# Swapping side chains on a nanobody against a tetratricopeptide repeat protein

The target was a tetratricopeptide repeat-containing protein from Actinomycetes: MSVVDDWDTAAQAAEQRGDLHKAIELVGSVAECYSRDPYLHNAHLWHLDLLARAGRLDELASLGESDVHARRRLDRALRDMDRDT

The starting nanobody (VHH), numbered sequentially like the target, was: QVQLQESGGGLVQPGSSLRLSCAASGFDDDDYSLHWVRQAPGKGPEWVSSIMLDIGFEIYATSVKGRFSISRDNPSKTLYLQMNSLRPEDSAVYYCAAAWYFPLGGDVSSLEYRGQGTQVTVSS

Backbone model:
């Protein structure tokens, strides 16, 4: 059994029940920016979205120092907060 | 405000082709993947296809692979679904959607921003 084969089902279940911390753990363990496996690149995007939804913006900011997707996801979260105030 | 409007559906015979369009506005292309989802009467939503704009990757549900083609016209911001060799089981309301990432394992619960949909009916 590889992590790739089982992680998505477990992460989806955690996400569906609202356990974002578990979903972040599972997705983050396989996430790979610009992976040659497009599903692992997608896991990278999913991981960033979960971080934003969980309010873990300091982690997005740290990742954003070297990761354009993290920077863009953080910027969107900050824009959404500003629009809502 | 993200706005999505599907068009191009119709009543056709088996083996026919249709091209669906999705007019999209109010979002930054770099921040979203685009998707087609369909829902037949009395059934749950079924993911059909996605395109990841940042890497240009297209992915299809097994049930439509080889028959359907997703594409995006960048100047007009229009998403397309070319549907060939249509079968009665393809009959559904088709929706376009946007999300930061595409659903793994066909789970559509993470998709956001649906339009009203366009009906495709394939019958003899």
């Amino acid at each position: 059994m590889s992590v790739v084969d089982d992680w998505d089902t477990a992460a989806q279940a955690a996400e569906q029940r609202g356990d974002l911390h578990k979903a972040i753990e599972l997705v983050g363990s396989v996430a790979e920016c610009y992976s040659r496996d497009p599903y692992l690149h997608n896991a990278h995007l999913w991981h960033l979205d979960l971080l934003a939804r969980a309010g873990r913006l300091d982690e997005l900011a740290s990742l954003g120092e070297s990761d354009v997707h993290a920077r863009r996801r953080l910027d969107r979260a900050l824009r959404d907060m500003d629009r809502d105030t | 405000q993200v706005q999505l409007q599907e068009s191009g559906g119709g009543l056709v015979q088996p083996g026919s082709s249709l091209r669906l369009s999705c007019a999209a506005s109010g979002f930054d292309d770099d921040d979203y993947s685009l998707h087609w989802v369909r829902q037949a009467p009395g059934k749950g939503p079924e993911w059909v296809s996605s395109i990841m704009l940042d890497i240009g990757f297209e992915i299809y549900a097994t049930s439509v692979k080889g028959r359907f083609s997703i594409s995006r016209d960048n100047p007009s911001k229009t998403l397309y679904l070319q549907m060939n060799s249509l079968r009665p089981e393809d009959s559904a309301v088709y929706y376009c959607a946007a999300a930061w990432y595409f659903p793994l394992g066909g789970d559509v619960s993470s998709l956001e921003y649906r339009g009203q949909g366009t009906q495709v009916t394939v019958s003899s």

Every structure and outcome here was computed rather than measured.

## Step 1: Met52 to Tyr, Trp100 to Lys

Introduced into the binder, tyrosine in place of Met52 and lysine in place of Trp100 severely compromised predicted affinity. Met52, in CDR2, had touched target Asn42. Trp100, in CDR3, had rested against target Leu45, Asp49 and Arg73 and hydrogen-bonded to the Leu45 backbone. The variant could not be placed reliably, so its contacts were unknown. The starting design remained the current lead.

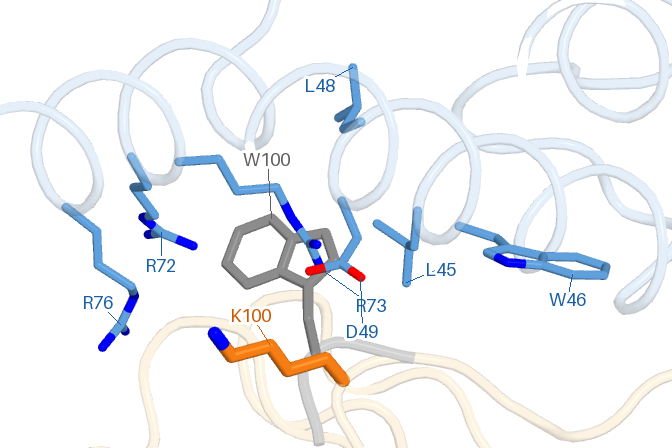
Lysine (orange, new) in place of Trp100 (gray, old), with target residues including Leu45, Asp49 and Arg73 in blue. Only one of the repeated predictions is pictured each time, with dashes for its possible hydrogen bonds; only those that persist from model to model count as bonds in the text.

## Step 2: Leu104 to Pro

The prediction put proline in place of Leu104 about level with the current lead. In CDR3, leucine had touched target Trp7, Asp8, Tyr39 and Trp46. Proline lay against target Gln12 and Trp46 and kept the backbone hydrogen bond to Gln12, which may have been enough here. The swap was not kept.

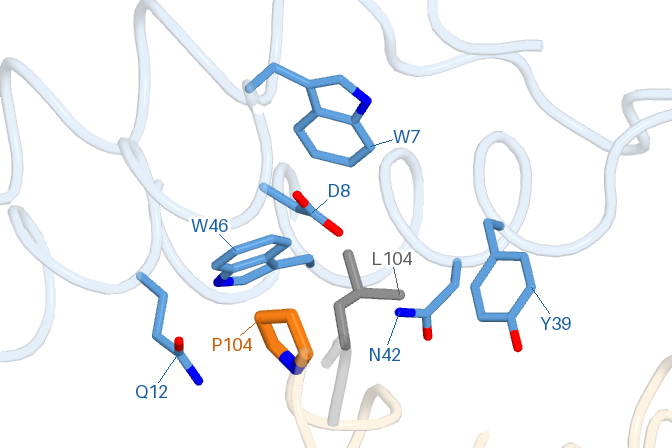
Proline in place of Leu104, with target Trp7, Asp8, Gln12 and Trp46.

## Step 3: Leu34 to Met, Ser110 to Arg

Consider methionine in place of Leu34 and arginine in place of Ser110. Predicted affinity rose, and this variant became the current lead. Neither residue at CDR1 position 34 touched the target consistently, nor had Ser110 in CDR3. The long, positive arginine formed a salt bridge with target Glu15, a plausible source of the gain, although the swaps were not tested separately.

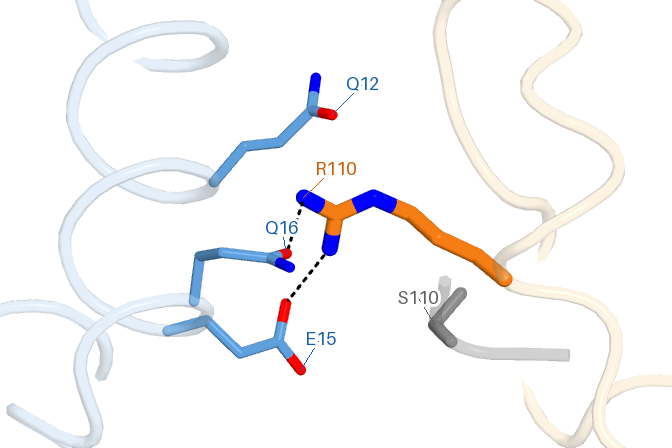
Arginine in place of Ser110, with target Gln12, Glu15 and Gln16.

## Step 4: Asp31 to Thr

Threonine in place of Asp31 improved the computed affinity and was carried forward. This CDR1 position traded a salt bridge with target Arg72 for a hydrogen bond, and stayed against target His69 without hydrogen-bonding to it. Binder Asp29 took up a salt bridge with target Arg72, while binder Trp100 gained packing and a hydrogen bond at target Leu45. The benefit may therefore have been indirect.

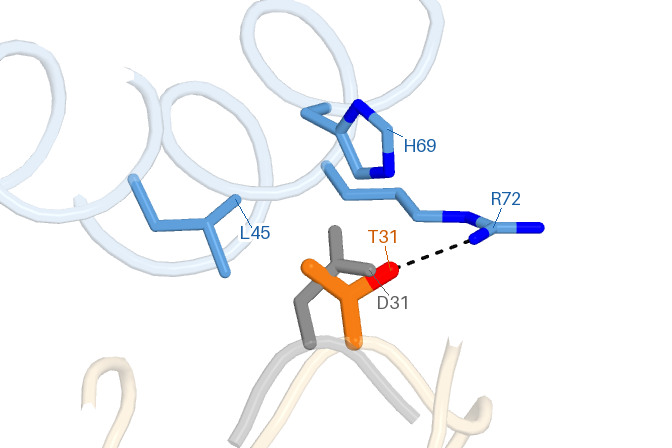
Threonine in place of Asp31, with target Leu45, His69 and Arg72.

## Step 5: Asp28 to Gln, Tyr101 to Ile

Modelling ranked glutamine in place of Asp28, with isoleucine in place of Tyr101, below the current lead. Neutral glutamine gave up a CDR1 salt bridge with target Arg79. In CDR3, isoleucine still met target Trp46 and Asp49, but lacked tyrosine's contact with target Leu45 and its hydrogen bond to Trp46. Either swap could have been responsible.

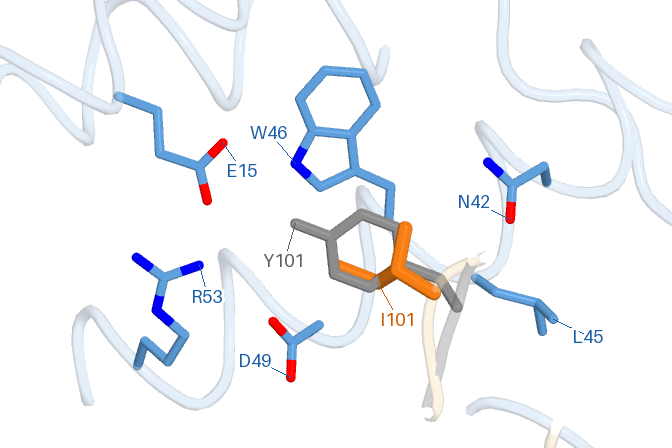
Isoleucine in place of Tyr101, with target Leu45, Trp46 and Asp49.

## Step 6: Ile59 to Asn, Arg110 to Gly

Take asparagine in place of Ile59 and glycine in place of Arg110. Predicted affinity fell far below that of the current lead. Asparagine gave CDR2 a hydrogen bond to target Tyr39, which isoleucine had only grazed. Glycine, however, lost the salt bridge with target Glu15 and may have loosened CDR3, perhaps outweighing the new bond.

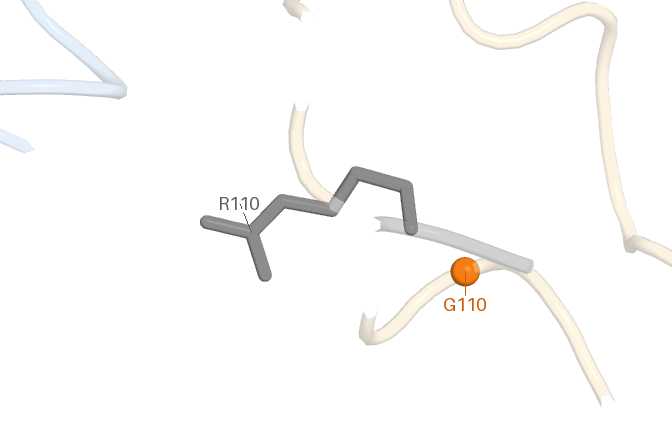
Glycine in place of Arg110, with the old binder laid onto the new pose and no target residue close enough to draw.

## Step 7: Asp54 to Glu, Phe57 to Leu

Introduced together into CDR2, glutamate in place of Asp54 and leucine in place of Phe57 weakened predicted binding. Aspartate had hydrogen-bonded to target His41 and His69. The longer glutamate kept the His69 bond and formed a salt bridge with target Arg72, but left His41. Leucine retained phenylalanine's contact with target Pro38 but missed target Tyr39. The added charge pair apparently did not make up for these losses.

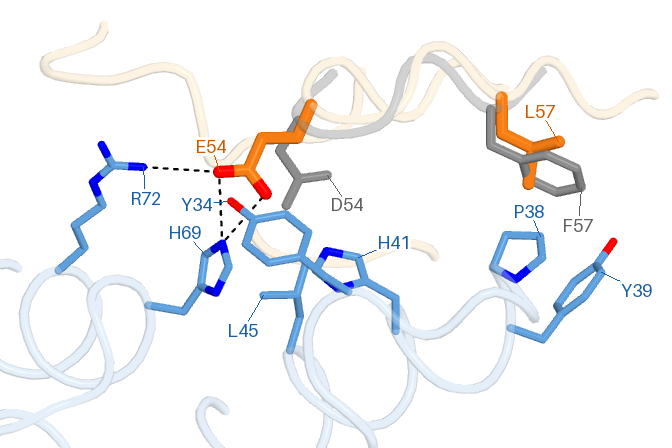
Glutamate in place of Asp54 and leucine in place of Phe57, with target Pro38, His41, His69 and Arg72.

## Step 8: Trp100 to Lys

On its own, lysine in place of Trp100 was predicted to rank far below the current lead. Tryptophan's broad ring system had spanned target Leu45, Asp49, His69, Arg72 and Arg73. No trustworthy arrangement emerged for the variant, but a thin, positive chain would plausibly fit poorly beside two arginines.

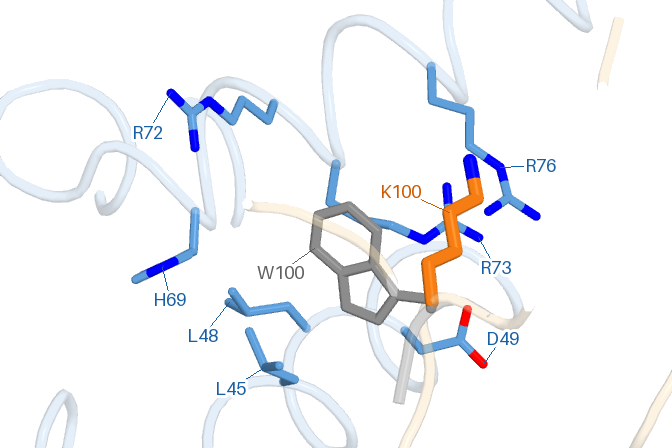
Lysine in place of Trp100, laid onto the earlier design's pose, with target Leu45, Arg72 and Arg73.

## Step 9: Phe102 to Tyr, Arg110 to Ser

Consider tyrosine in place of Phe102 and serine in place of Arg110. Relative to the current lead, modelled affinity dropped steeply. Tyrosine kept the CDR3 backbone hydrogen bond to target Asn42, but leaned on that residue instead of target Tyr39. Serine lost the salt bridge with target Glu15, echoing step 6, though the tyrosine may also have contributed.

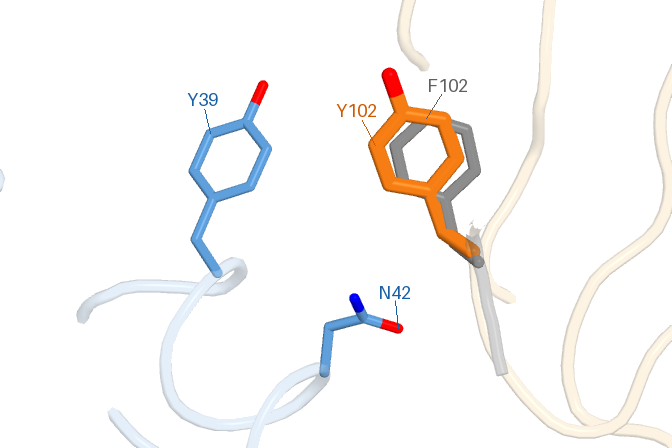
Tyrosine in place of Phe102, with target Tyr39 and Asn42.

## Step 10: Asp54 to Asn, Arg110 to Pro

Asparagine in place of Asp54 and proline in place of Arg110 gave a lower predicted affinity than the current lead. Asparagine held the hydrogen bond to target His41 but dropped the one to target His69, and proline made no lasting contact. All three replacements of Arg110 had now lost target Glu15 and fared worse, though always alongside another swap.

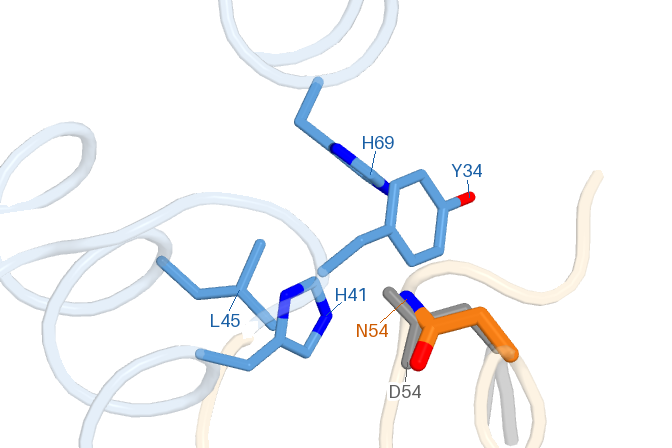
Asparagine in place of Asp54, with target His41 and His69.

## Step 11: Met52 to Lys, Phe102 to Leu

The calculation put lysine in place of Met52, with leucine in place of Phe102, far behind the current lead. Methionine had sat against target Asn42, whereas lysine only brushed it and target Leu45. Leucine preserved the backbone bond to target Asn42 but lost target Tyr39. Binder Asp54 also parted from target His41, suggesting a looser fit across this patch.

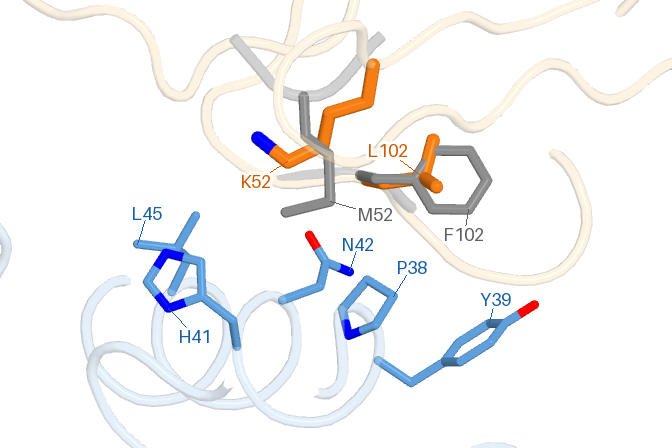
Lysine in place of Met52 and leucine in place of Phe102, with target Tyr39, His41 and Asn42.

## Step 12: Trp100 to Gln

Introduced into the current lead, glutamine in place of Trp100 greatly reduced predicted affinity. The binder's placement was too uncertain to read contacts from. Glutamine can donate a hydrogen bond, as tryptophan had to the backbone of target Leu45, but probably offered too little packing surface.

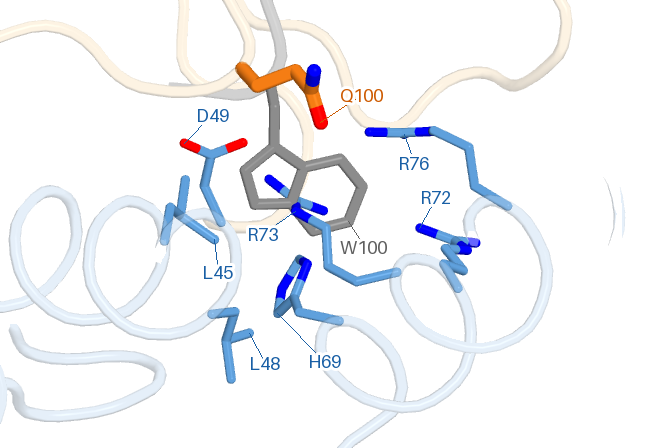
Glutamine in place of Trp100, with target Leu45, Asp49 and His69.

## Step 13: Thr31 to Asp, Leu104 to Pro

Aspartate in place of Thr31, with proline in place of Leu104, ranked far below the current lead in predicted binding. Reversing step 4 restored this position's salt bridge with target Arg72, while binder Trp100 lost its hold on target Leu45 and His69. Proline touched target Asp8 and Trp46 but, unlike in step 2, lacked the backbone bond to target Gln12. Tolerance of proline may thus depend on the surrounding sequence.

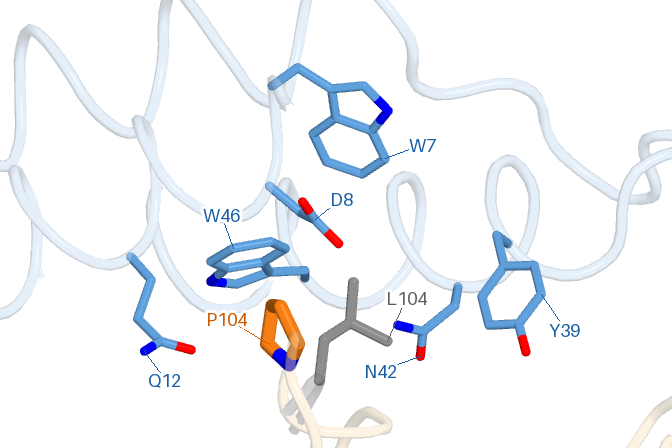
Proline in place of Leu104, with target Asp8, Gln12, Tyr39 and Trp46.

## Step 14: Phe57 to Met, Tyr101 to Ile

Take methionine in place of Phe57 and isoleucine in place of Tyr101. Expected affinity was much lower than for the current lead. Methionine reached target Pro38 but not Tyr39. Isoleucine again lost contact with target Leu45 and the hydrogen bond to target Trp46. As in step 5, binder Leu104 lost its bond to target Gln12, hinting that Tyr101 helped position CDR3.

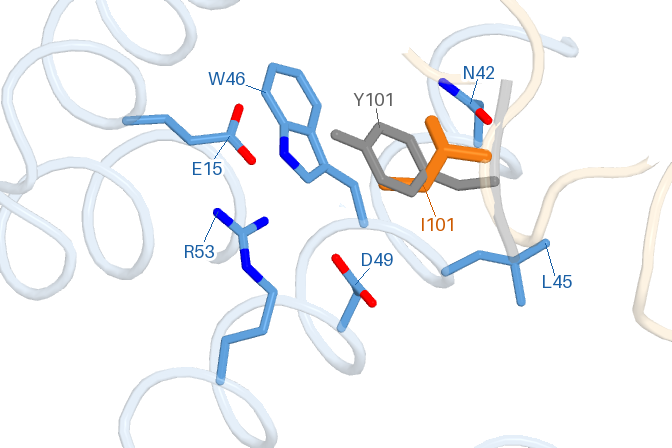
Isoleucine in place of Tyr101, with target Asn42, Leu45 and Trp46.

## Step 15: Thr31 to Leu, Phe57 to His

Together, leucine in place of Thr31 and histidine in place of Phe57 greatly improved predicted affinity, and both joined the current lead. Their own contacts did not explain this. Leucine left target His69 and Arg72 and merely skimmed target Arg76, while histidine kept only target Pro38. Elsewhere, binder Tyr32 settled against target Leu45 and His69, and binder Asp30 formed a salt bridge with target Arg79. CDR1 may have found a better fit, but neither swap could be credited alone.

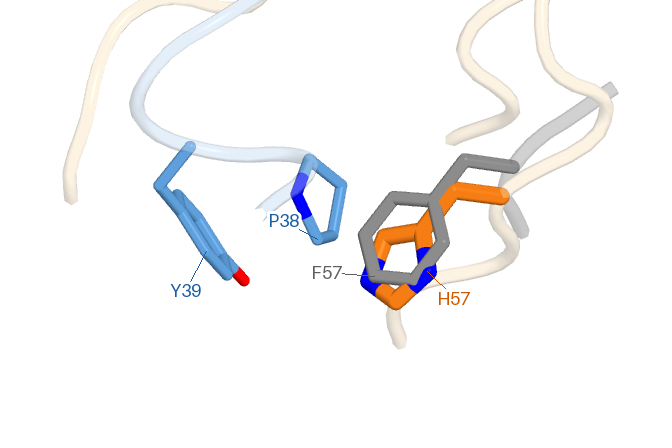
Histidine in place of Phe57, with target Pro38 and Tyr39.

## Step 16: His57 to Leu

Modelling left leucine in place of His57 far short of the current lead. Both side chains touched target Pro38, so the local contacts offered no explanation. However, binder Asp30 and Tyr32 lost the contacts gained in step 15, suggesting that histidine influenced how the whole nanobody sat.

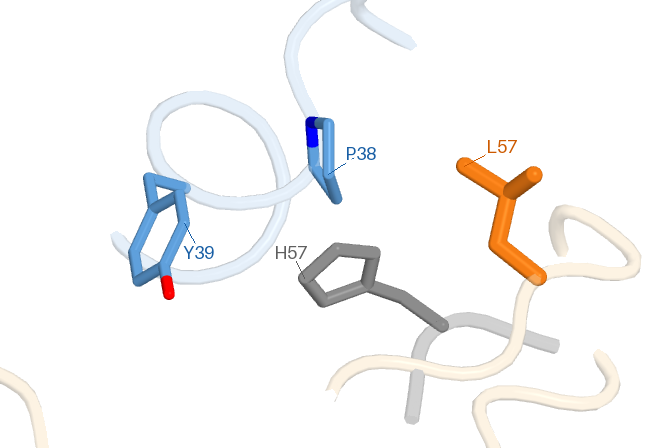
Leucine in place of His57, with target Pro38 and Tyr39.

## Step 17: Met52 to Leu, Trp100 to Asp

Consider leucine in place of Met52 and aspartate in place of Trp100. Against the current lead, computed affinity fell sharply. Methionine had covered target Pro38, Tyr39 and Asn42, whereas the branched leucine met only target His41. Aspartate formed salt bridges with target Arg73 and Arg76, but gave up tryptophan's packing and sat near the like charge of target Asp49, probably a poor exchange.

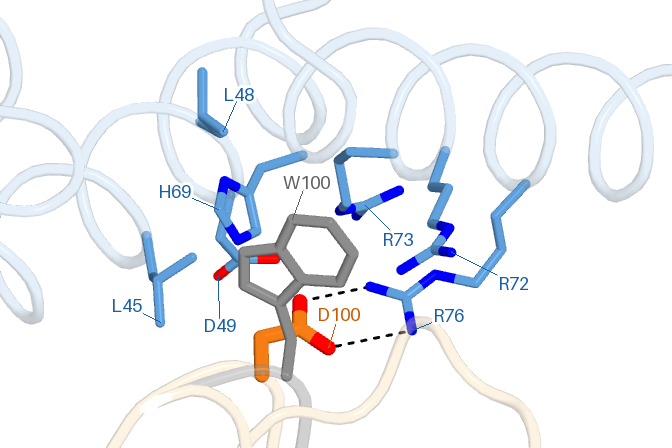
Aspartate in place of Trp100, with target Asp49, Arg73 and Arg76.

## Step 18: Trp100 to Ser

Introduced alone, serine in place of Trp100 gave far weaker predicted binding than the current lead. A backbone hydrogen bond to target Arg73 was all that replaced tryptophan's bond to target Leu45 and its broad packing. Serine was probably too small to fill the site.

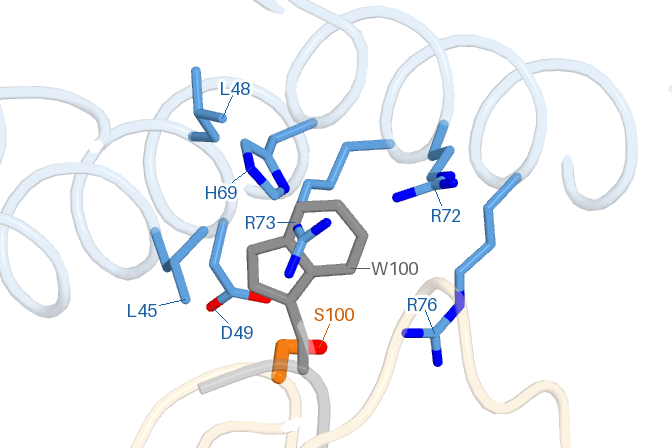
Serine in place of Trp100, with target Leu45, Leu48 and Arg73.

## Step 19: Phe102 to Met, Glu112 to Trp

The prediction ranked methionine in place of Phe102, with tryptophan in place of Glu112, far below the current lead. Methionine kept the backbone bond to target Asn42 but lost target Tyr39. Tryptophan removed a negative CDR3 charge from beside target Asp49, yet hardly touched that residue and forfeited a salt bridge with target Arg76. Any relief from repulsion was apparently outweighed.

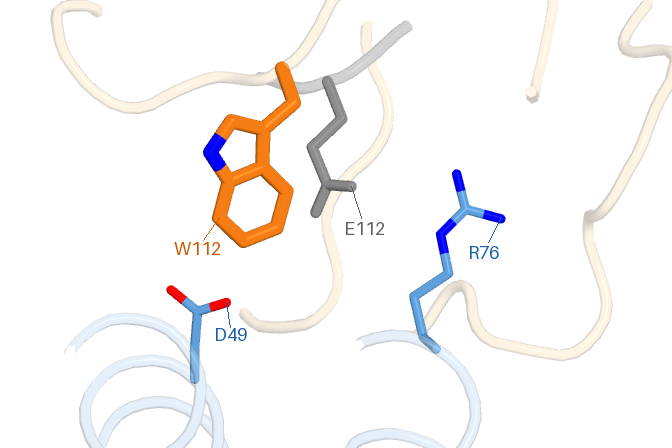
Tryptophan in place of Glu112, with target Asp49 and Arg76.

## The best design

The design from step 15 finished first, with predicted binding far better than the start. It carried leucine in place of Asp31, methionine in place of Leu34, histidine in place of Phe57 and arginine in place of Ser110.

Its sequence was: QVQLQESGGGLVQPGSSLRLSCAASGFDDDLYSMHWVRQAPGKGPEWVSSIMLDIGHEIYATSVKGRFSISRDNPSKTLYLQMNSLRPEDSAVYYCAAAWYFPLGGDVSRLEYRGQGTQVTVSS

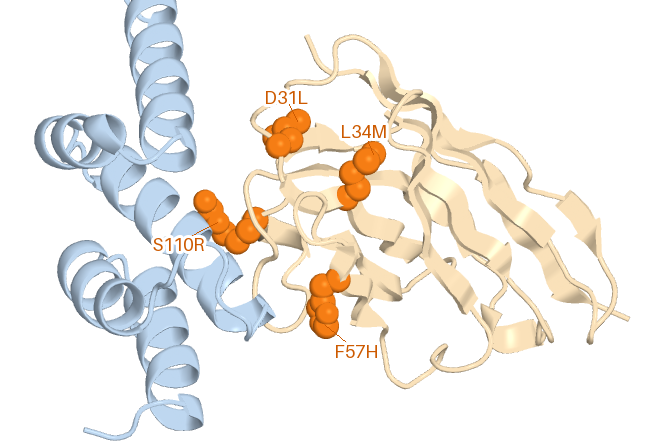
The whole final complex, with the target pale blue, the binder pale orange and side chains that differ from the start as orange spheres.

## What this target wants from a binder

The predictions most clearly favored tryptophan at binder position 100, spread between target Leu45, His69 and Arg73, and histidine over leucine at 57, beside target Pro38. At binder position 31, threonine beat aspartate, and leucine did better still when paired with His57.

Paired swaps gave less certain support for aromatic rings at binder positions 101 and 102: tyrosine to hydrogen-bond with target Trp46, and phenylalanine to meet target Tyr39. They also favored a flexible methionine at 52, a short aspartate at 54 facing target His41, and arginine at 110 reaching target Glu15.

The predictions argued against small, polar or charged replacements for binder Trp100, and against giving up close packing merely to gain a salt bridge.